Side-chain swaps in an antibody against a DUF2288 protein

The target was a DUF2288 domain-containing protein from Pseudomonadota: MSEAQSPSPLYLKLLAETAQIGWSELERFFARGVLLKVARDLDLVSVAESVASDDTKQVAKWLAAGLLERVQAETATDFAARDPELWAVVVSPWVCVQERSGAPS

The starting antibody Fv, numbered sequentially along each chain, was: VH: EVQLQQSGAEVVRSGASVKLSCTASGFTISEHTIHWVKQRPEKGLEWIGWIYAGGLSRYVPKFQGKATMTADTSSNTAYLQLSSLTSEDTAVYYCNANVFEDGEPKEYWGQGTLVTVSA VL: DIVMTQSQKFMSTSVGDRVSITCKASQNIDSYLAWYQQKPGQSPKLMIYSASNRATGVPDRFTGSGSGTDFTLTISNMQSEDLADYFCQQDGQLPFTFGAGTKLELK

Structure prediction before any mutation:
Amino acid sequence: MSEAQSPSPLYLKLLAETAQIGWSELERFFARGVLLKVARDLDLVSVAESVASDDTKQVAKWLAAGLLERVQAETATDFAARDPELWAVVVSPWVCVQERSGAPS
Amino acid sequence: EVQLQQSGAEVVRSGASVKLSCTASGFTISEHTIHWVKQRPEKGLEWIGWIYAGGLSRYVPKFQGKATMTADTSSNTAYLQLSSLTSEDTAVYYCNANVFEDGEPKEYWGQGTLVTVSA
Amino acid sequence: DIVMTQSQKFMSTSVGDRVSITCKASQNIDSYLAWYQQKPGQSPKLMIYSASNRATGVPDRFTGSGSGTDFTLTISNMQSEDLADYFCQQDGQLPFTFGAGTKLELK
């Protein structure tokens, strides 16, 4: 378990560009097939950094584990119905989105 | 190889309906959005809407009631039905999809289907 | 709906020229702008996405620029196979909308 002592310039840029967003503003990215759901246990900005850096091995590991996935109909329907607290960062052409965990219930 | 193969040209009577097909190969339509686009020479390109197999869809309001998008996952085919045809429906209709290849979305278009509405 | 305006419907050019095609959005679309090429009898082909990113397989002579409302597609060292219609499309707001196109023709 080894972490960098300071975040990279890219990480800081992506962190600053991360914003809370509603499903209505994400639908266009879903329609384009470029909306990526990030598992709650991952750091959204770290995932975005790996996508931005073309770290294909790390991205492939997350995809295989189901920790990163292209948003499918079931998730899109759920987000549209519940309108949960979503956080997103753009890594063109991709948009990485993560639902913020709220209180249980 | 990814392809979207569209059905052949149609000549149909005003007031009738027509159903156009878009068959995918090299990817599974159940995992992708299929878009439909109308093109007339002097009106340019118009987005009709998109469909995700399993019932999710979005239509541009002017095409509500004119167009019906469906999909059949067993034949890997998306459909566009146009009803109550008029001369304004004479156009080329395209399907397209963004297919995920080698970590990149790549945009594929069908070859287009000409619909000609006759009196 | 966001109106996309391509003010020049036709442009005359020669092989080897540098050509710039413009597109203006009726409101800010950030960088959510694509450029498409369409040759006679063919479907549109994506050339540039997100204002400045070349799609896979697109030659380096195609360059997209701009943000906000004003966008430009530049073709350096124009080749005969580049003669086509060019459309901009915004995807910053639903419904997605297209410009009317700019046709490149030989002088």

All structures and binding effects here were predicted by a model, not measured in experiments.

1. The first trial made VH E31S/T33V. E31 had hydrogen-bonded through its backbone to target R70, and T33 had bonded to the backbone of target A31. The pair left predicted affinity about the same, so the starting antibody remained the working design. S31 kept the backbone bond, while V33 lay against target F30 and A31, perhaps offsetting the lost hydrogen bond with nonpolar contact.

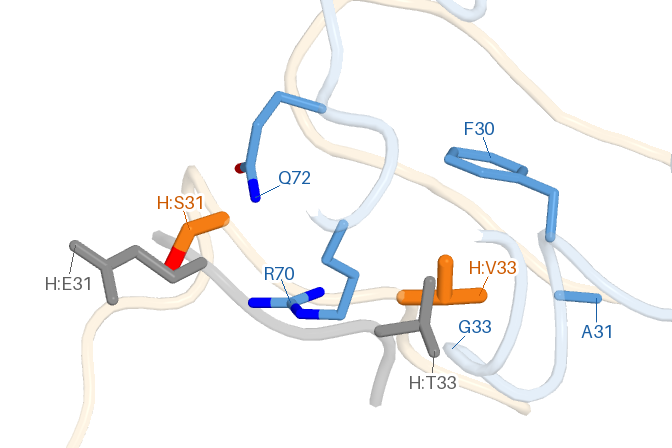
VH E31S/T33V, with old side chains in gray, new ones in orange, and target residues including F30, A31 and R70 in blue. Each close-up shows one of several predicted models, with close polar atoms joined by dashes; the text counts only contacts that most of the models share.

2. VH H32S/F100M replaced a histidine that grazed target R70 and a phenylalanine resting on target W94. The swaps probably made little difference to modelled binding and were dropped. S32 had no lasting contact, but M100 reached target R70 and W94, suggesting that methionine could stand in for the ring.

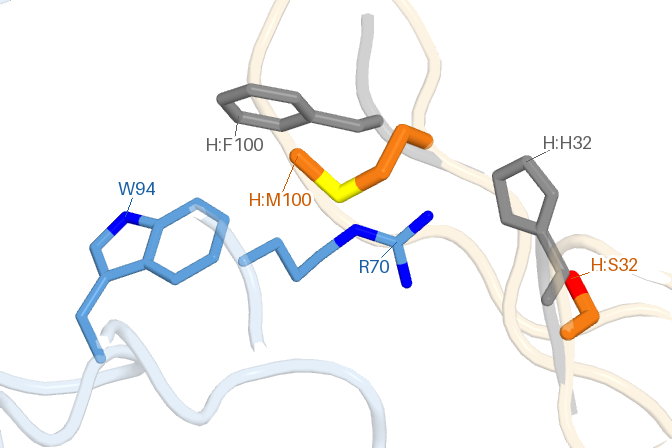
VH H32S/F100M with target R70 and W94.

3. VH R58M and VL F96I changed an arginine salt-bridged to target E27 and a ring lying against target R28 and R32. They seemed to diminish predicted affinity greatly and were discarded. The antibody could not be placed reliably, so blaming the lost charge or ring would be conjecture.

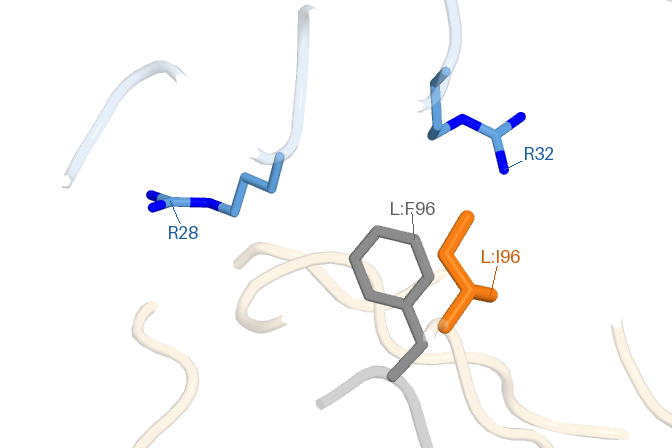
VL F96I with target R28 and R32.

4. Before VH G54N/F100M/G103F, G54 had no stable contact, F100 rested on target W94, and G103 only brushed it. This variant was predicted to bind far more tightly and became the working design. N54 met target A73, M100 stayed on W94, and F103 nestled among target L36, V51, V59, L63 and W94. VH H32 also gained a hydrogen bond to target R70. Filling the hydrophobic pocket was a plausible cause, though no swap was tested alone.

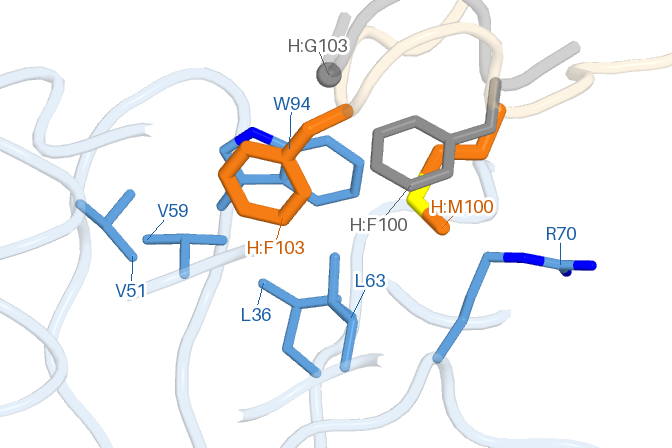
VH F100M/G103F with target L36, V51, V59, L63 and W94.

5. VH L56N/M100T/E107W altered residues touching target F30, W94 and, faintly, R32, respectively. Given these swaps, the model expected much weaker binding, and they were dropped. N56 hydrogen-bonded to target T77, T100 bonded to the backbone of target G33 while touching R70 and W94, and W107 hardly reached target R32. VH Y52 lost its hold on target Q72. The new polar bonds may not have repaid the cost of shedding water.

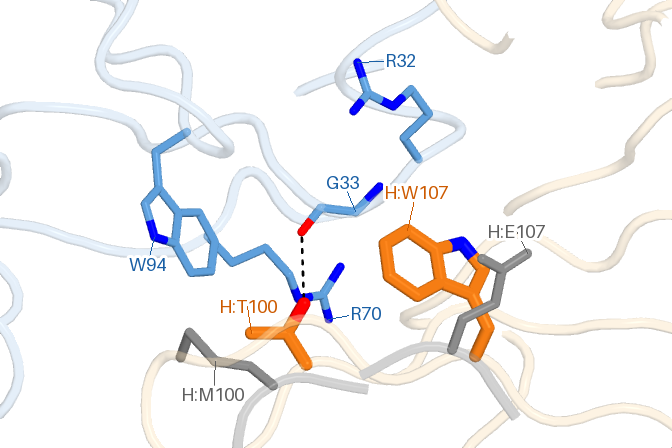
VH M100T/E107W with target R32, G33, R70 and W94.

6. VH Y52A was paired with VL L94F. Y52 had touched target F30, Q72 and A73, hydrogen-bonding to Q72, while L94 lay against target E27 and R28. The pair raised predicted affinity and was carried forward. A52 made little contact and F94 kept the leucine's partners, but VH N54 gained hydrogen bonds to target T77 and the A73 backbone. Removing the tyrosine may have let its loop settle closer, though the larger VL residue could also have helped.

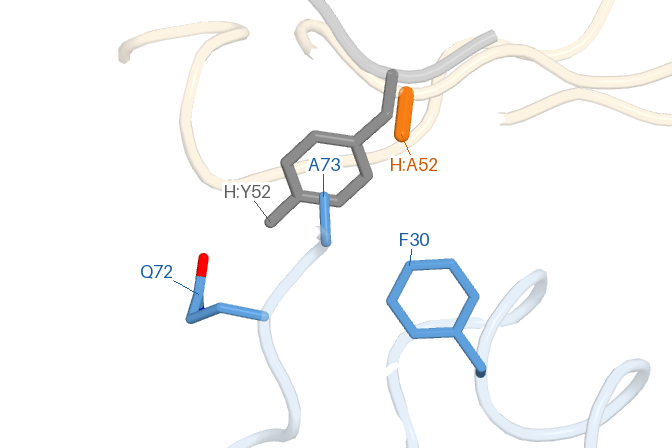
VH Y52A with target F30, Q72 and A73.

7. VH E31P/N54A came with VL F94R. The E31 backbone had bonded to target R70, N54 had bonded to target A73 and T77, and F94 had touched target E27 and R28. By the prediction, the set probably impaired binding, and it was not kept. P31 met target Q72 and the A73 backbone, A54 still touched A73, and R94 formed a salt bridge with target E27. These contacts apparently fell short of replacing the asparagine's bonds or the ring's packing.

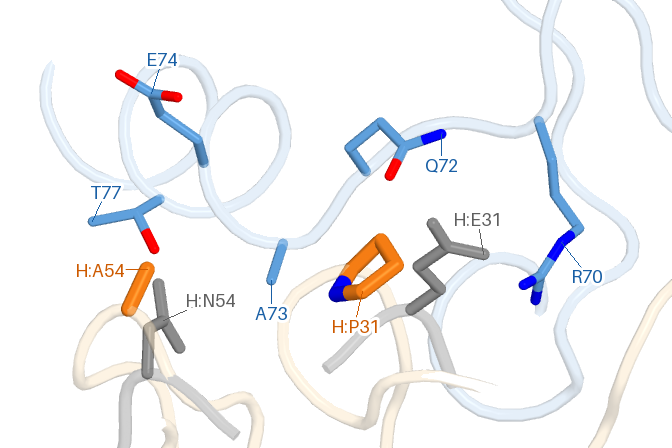
VH E31P/N54A with target R70, Q72, A73 and T77.

8. VH E31S and VL G92Y changed residues whose backbones hydrogen-bonded to target R70 and R28, respectively. They seemed to leave computed affinity roughly intact, and the working design stood. Both bonds survived, although VL Q89 lost one to target R32. Contacts made by the main chain probably depended little on these side chains.

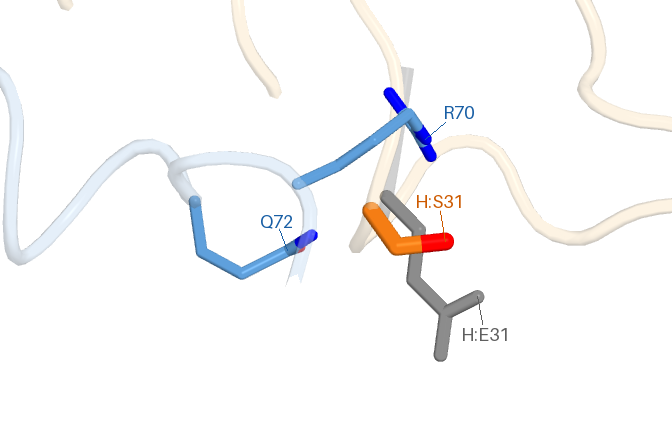
VH E31S with target R70 and Q72.

9. VH H32A/T33V replaced a histidine hydrogen-bonded to target R70 and a threonine that touched target F30 and bonded to the A31 backbone. This variant was predicted to bind more tightly and became the working design. A32 only skimmed target R70, which now bonded to the VH S30 backbone, and V33 covered target F30 and A31. VH W50 gained a bond to target E27. Since T33V had brought no gain alongside E31S, the benefit may have depended on A32 or the intervening swaps.

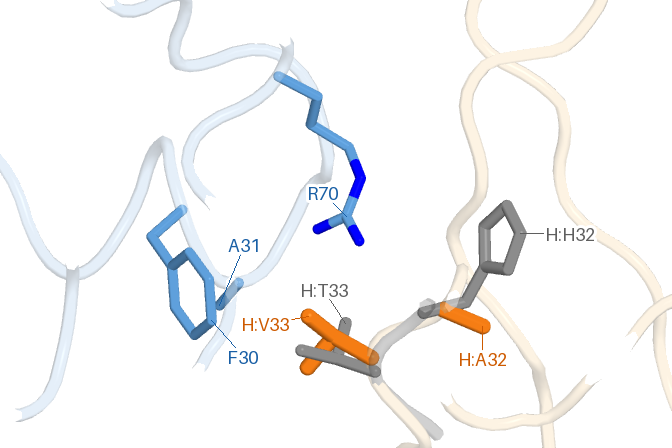
VH H32A/T33V with target F30, A31 and R70.

10. Before VH A52F/M100F/F103G, A52 touched target F30, M100 touched target R70 and W94, and F103 filled the hydrophobic pocket. Given these swaps, the model expected greatly diminished binding, and they were rejected. F52 reached target F30, Q72 and A73, and F100 kept the methionine's partners, but G103 merely grazed target W94. The emptied pocket was a likely cause, possibly compounded by renewed bulk at VH 52.

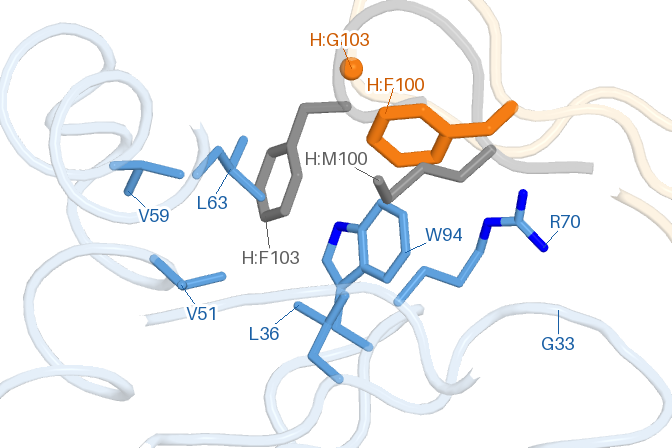
VH M100F/F103G with target L36, V51, V59, L63, R70 and W94.

11. VH L56R/N98D was combined with VL D91A. L56 had rested on target A76 and T77, while N98 and D91 touched target R32, D91 with a salt bridge. The combination lowered predicted affinity and was set aside. R56 formed a salt bridge with target E27 and D98 with target R32, while A91 lost R32. The new charge pairs apparently could not replace the original bridge or the leucine's fit.

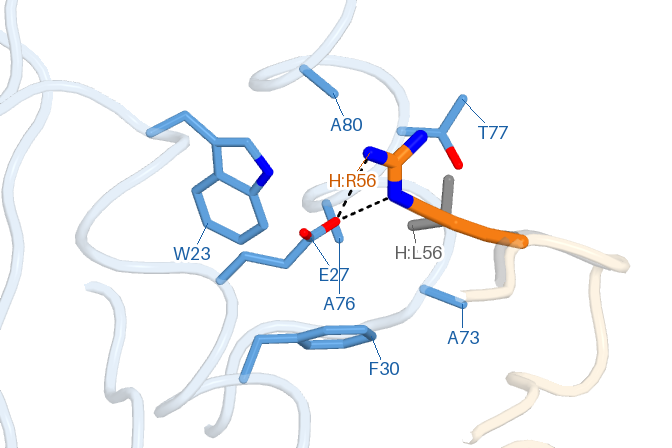
VH L56R with target E27, F30, A76 and T77.

12. VH R58I/F103Y and VL Y32T changed the salt-bridge partner of target E27, the pocket ring, and a tyrosine against target F29. They probably impaired binding severely, according to the model, and were dropped. I58 touched target E27 without pairing its charge, Y103 met only target A60 and L63, and T32 had no sustained contact. The pocket may have disfavored a hydroxyl, but any of these losses could have mattered.

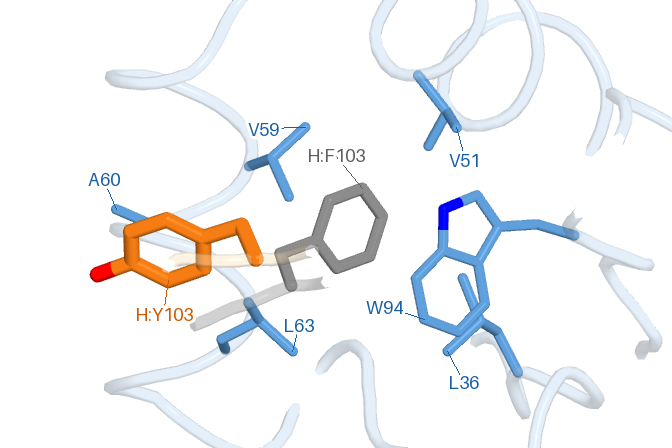
VH F103Y with target L36, V51, V59, A60, L63 and W94.

13. VH N54L/N98W replaced one asparagine bonded to target A73 and T77 and another lying against target R32. The pair seemed to diminish predicted affinity and was not retained. L54 shifted to target E74, W98 found no new partner, and VH S30 and W50 lost their hydrogen bonds to the target. As in trial 7, losing the amide at VH 54 offered a plausible explanation.

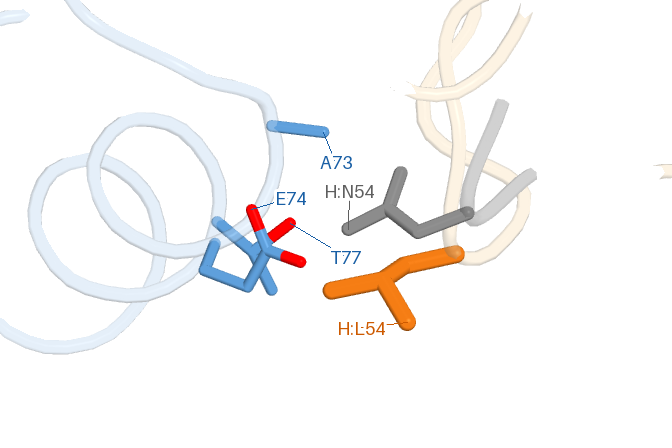
VH N54L with target A73, E74 and T77.

14. VL S50N/N53V changed residues that lightly brushed target S92 and P93. The variant was predicted to bind much like the working design, which stayed in place. N50 hydrogen-bonded to target S92, while V53 had no lasting contact, suggesting that this edge contributed little.

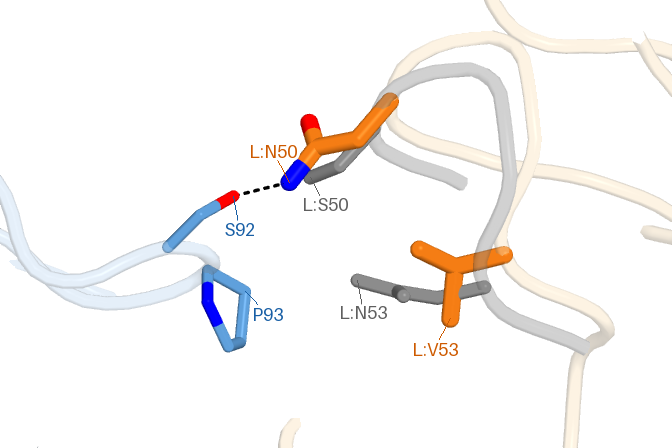
VL S50N/N53V with target S92 and P93.

15. Before VH H35M/W50E/M100L, H35 bonded to the backbone of target A31, W50 covered target E27, F30 and A31, and M100 touched target R70 and W94. Given these swaps, the model expected far weaker binding, and they were discarded. The antibody sat differently, with M35 grazing target R32, E50 salt-bridged to target R70, and L100 against target F29 and P93. Losing the contacts around target A31 may have unseated it.

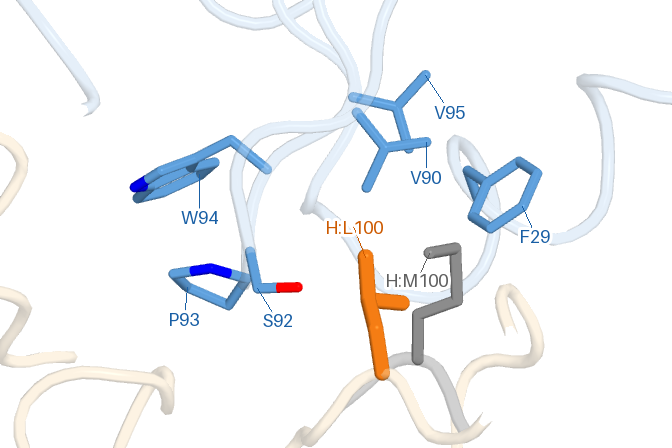
VH M100L with target F29, P93 and W94, the old binder overlaid on the new pose.

The best design overall came from trial 9 and carried VH H32A/T33V/Y52A/G54N/F100M/G103F and VL L94F. It was predicted to bind far better than the starting antibody, with a confidently modelled interface.

Its sequence was: VH: EVQLQQSGAEVVRSGASVKLSCTASGFTISEAVIHWVKQRPEKGLEWIGWIAANGLSRYVPKFQGKATMTADTSSNTAYLQLSSLTSEDTAVYYCNANVMEDFEPKEYWGQGTLVTVSA VL: DIVMTQSQKFMSTSVGDRVSITCKASQNIDSYLAWYQQKPGQSPKLMIYSASNRATGVPDRFTGSGSGTDFTLTISNMQSEDLADYFCQQDGQFPFTFGAGTKLELK

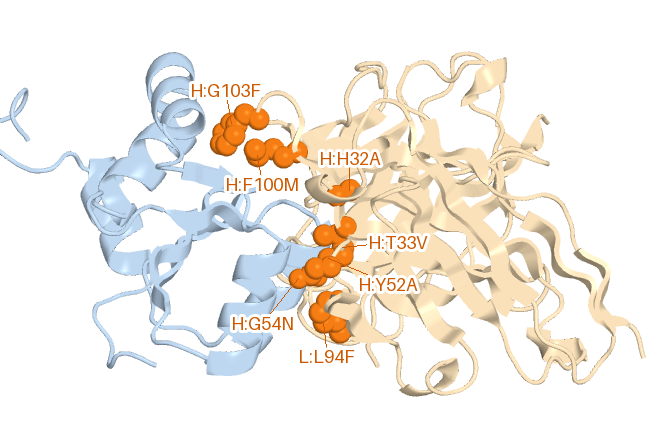
The final complex, with the target pale blue, the binder pale orange, and side chains that differ from the start as orange spheres.

Because swaps always came in groups, preferences at single positions remained inferences. The predictions favored phenylalanine at VH 103, in the pocket of target L36, V51, V59, L63 and W94, with methionine or phenylalanine at VH 100. They favored a small residue at VH 52, a hydrogen-bonding asparagine at VH 54 and leucine at VH 56, along target F30 and A73 to T77. Alanine and valine at VH 32 and 33, and phenylalanine at VL 94, also accompanied predicted gains.

The predictions further favored keeping VH R58 opposite target E27 and VL D91 opposite target R32, along with the rings of VH H35 and W50 and VL Y32 and F96 against that same target helix. They disfavored combinations that emptied the pocket or put a hydroxyl in it, removed the VH 54 amide, broke the established salt bridges, or traded nonpolar packing for polar groups, even when new bonds formed.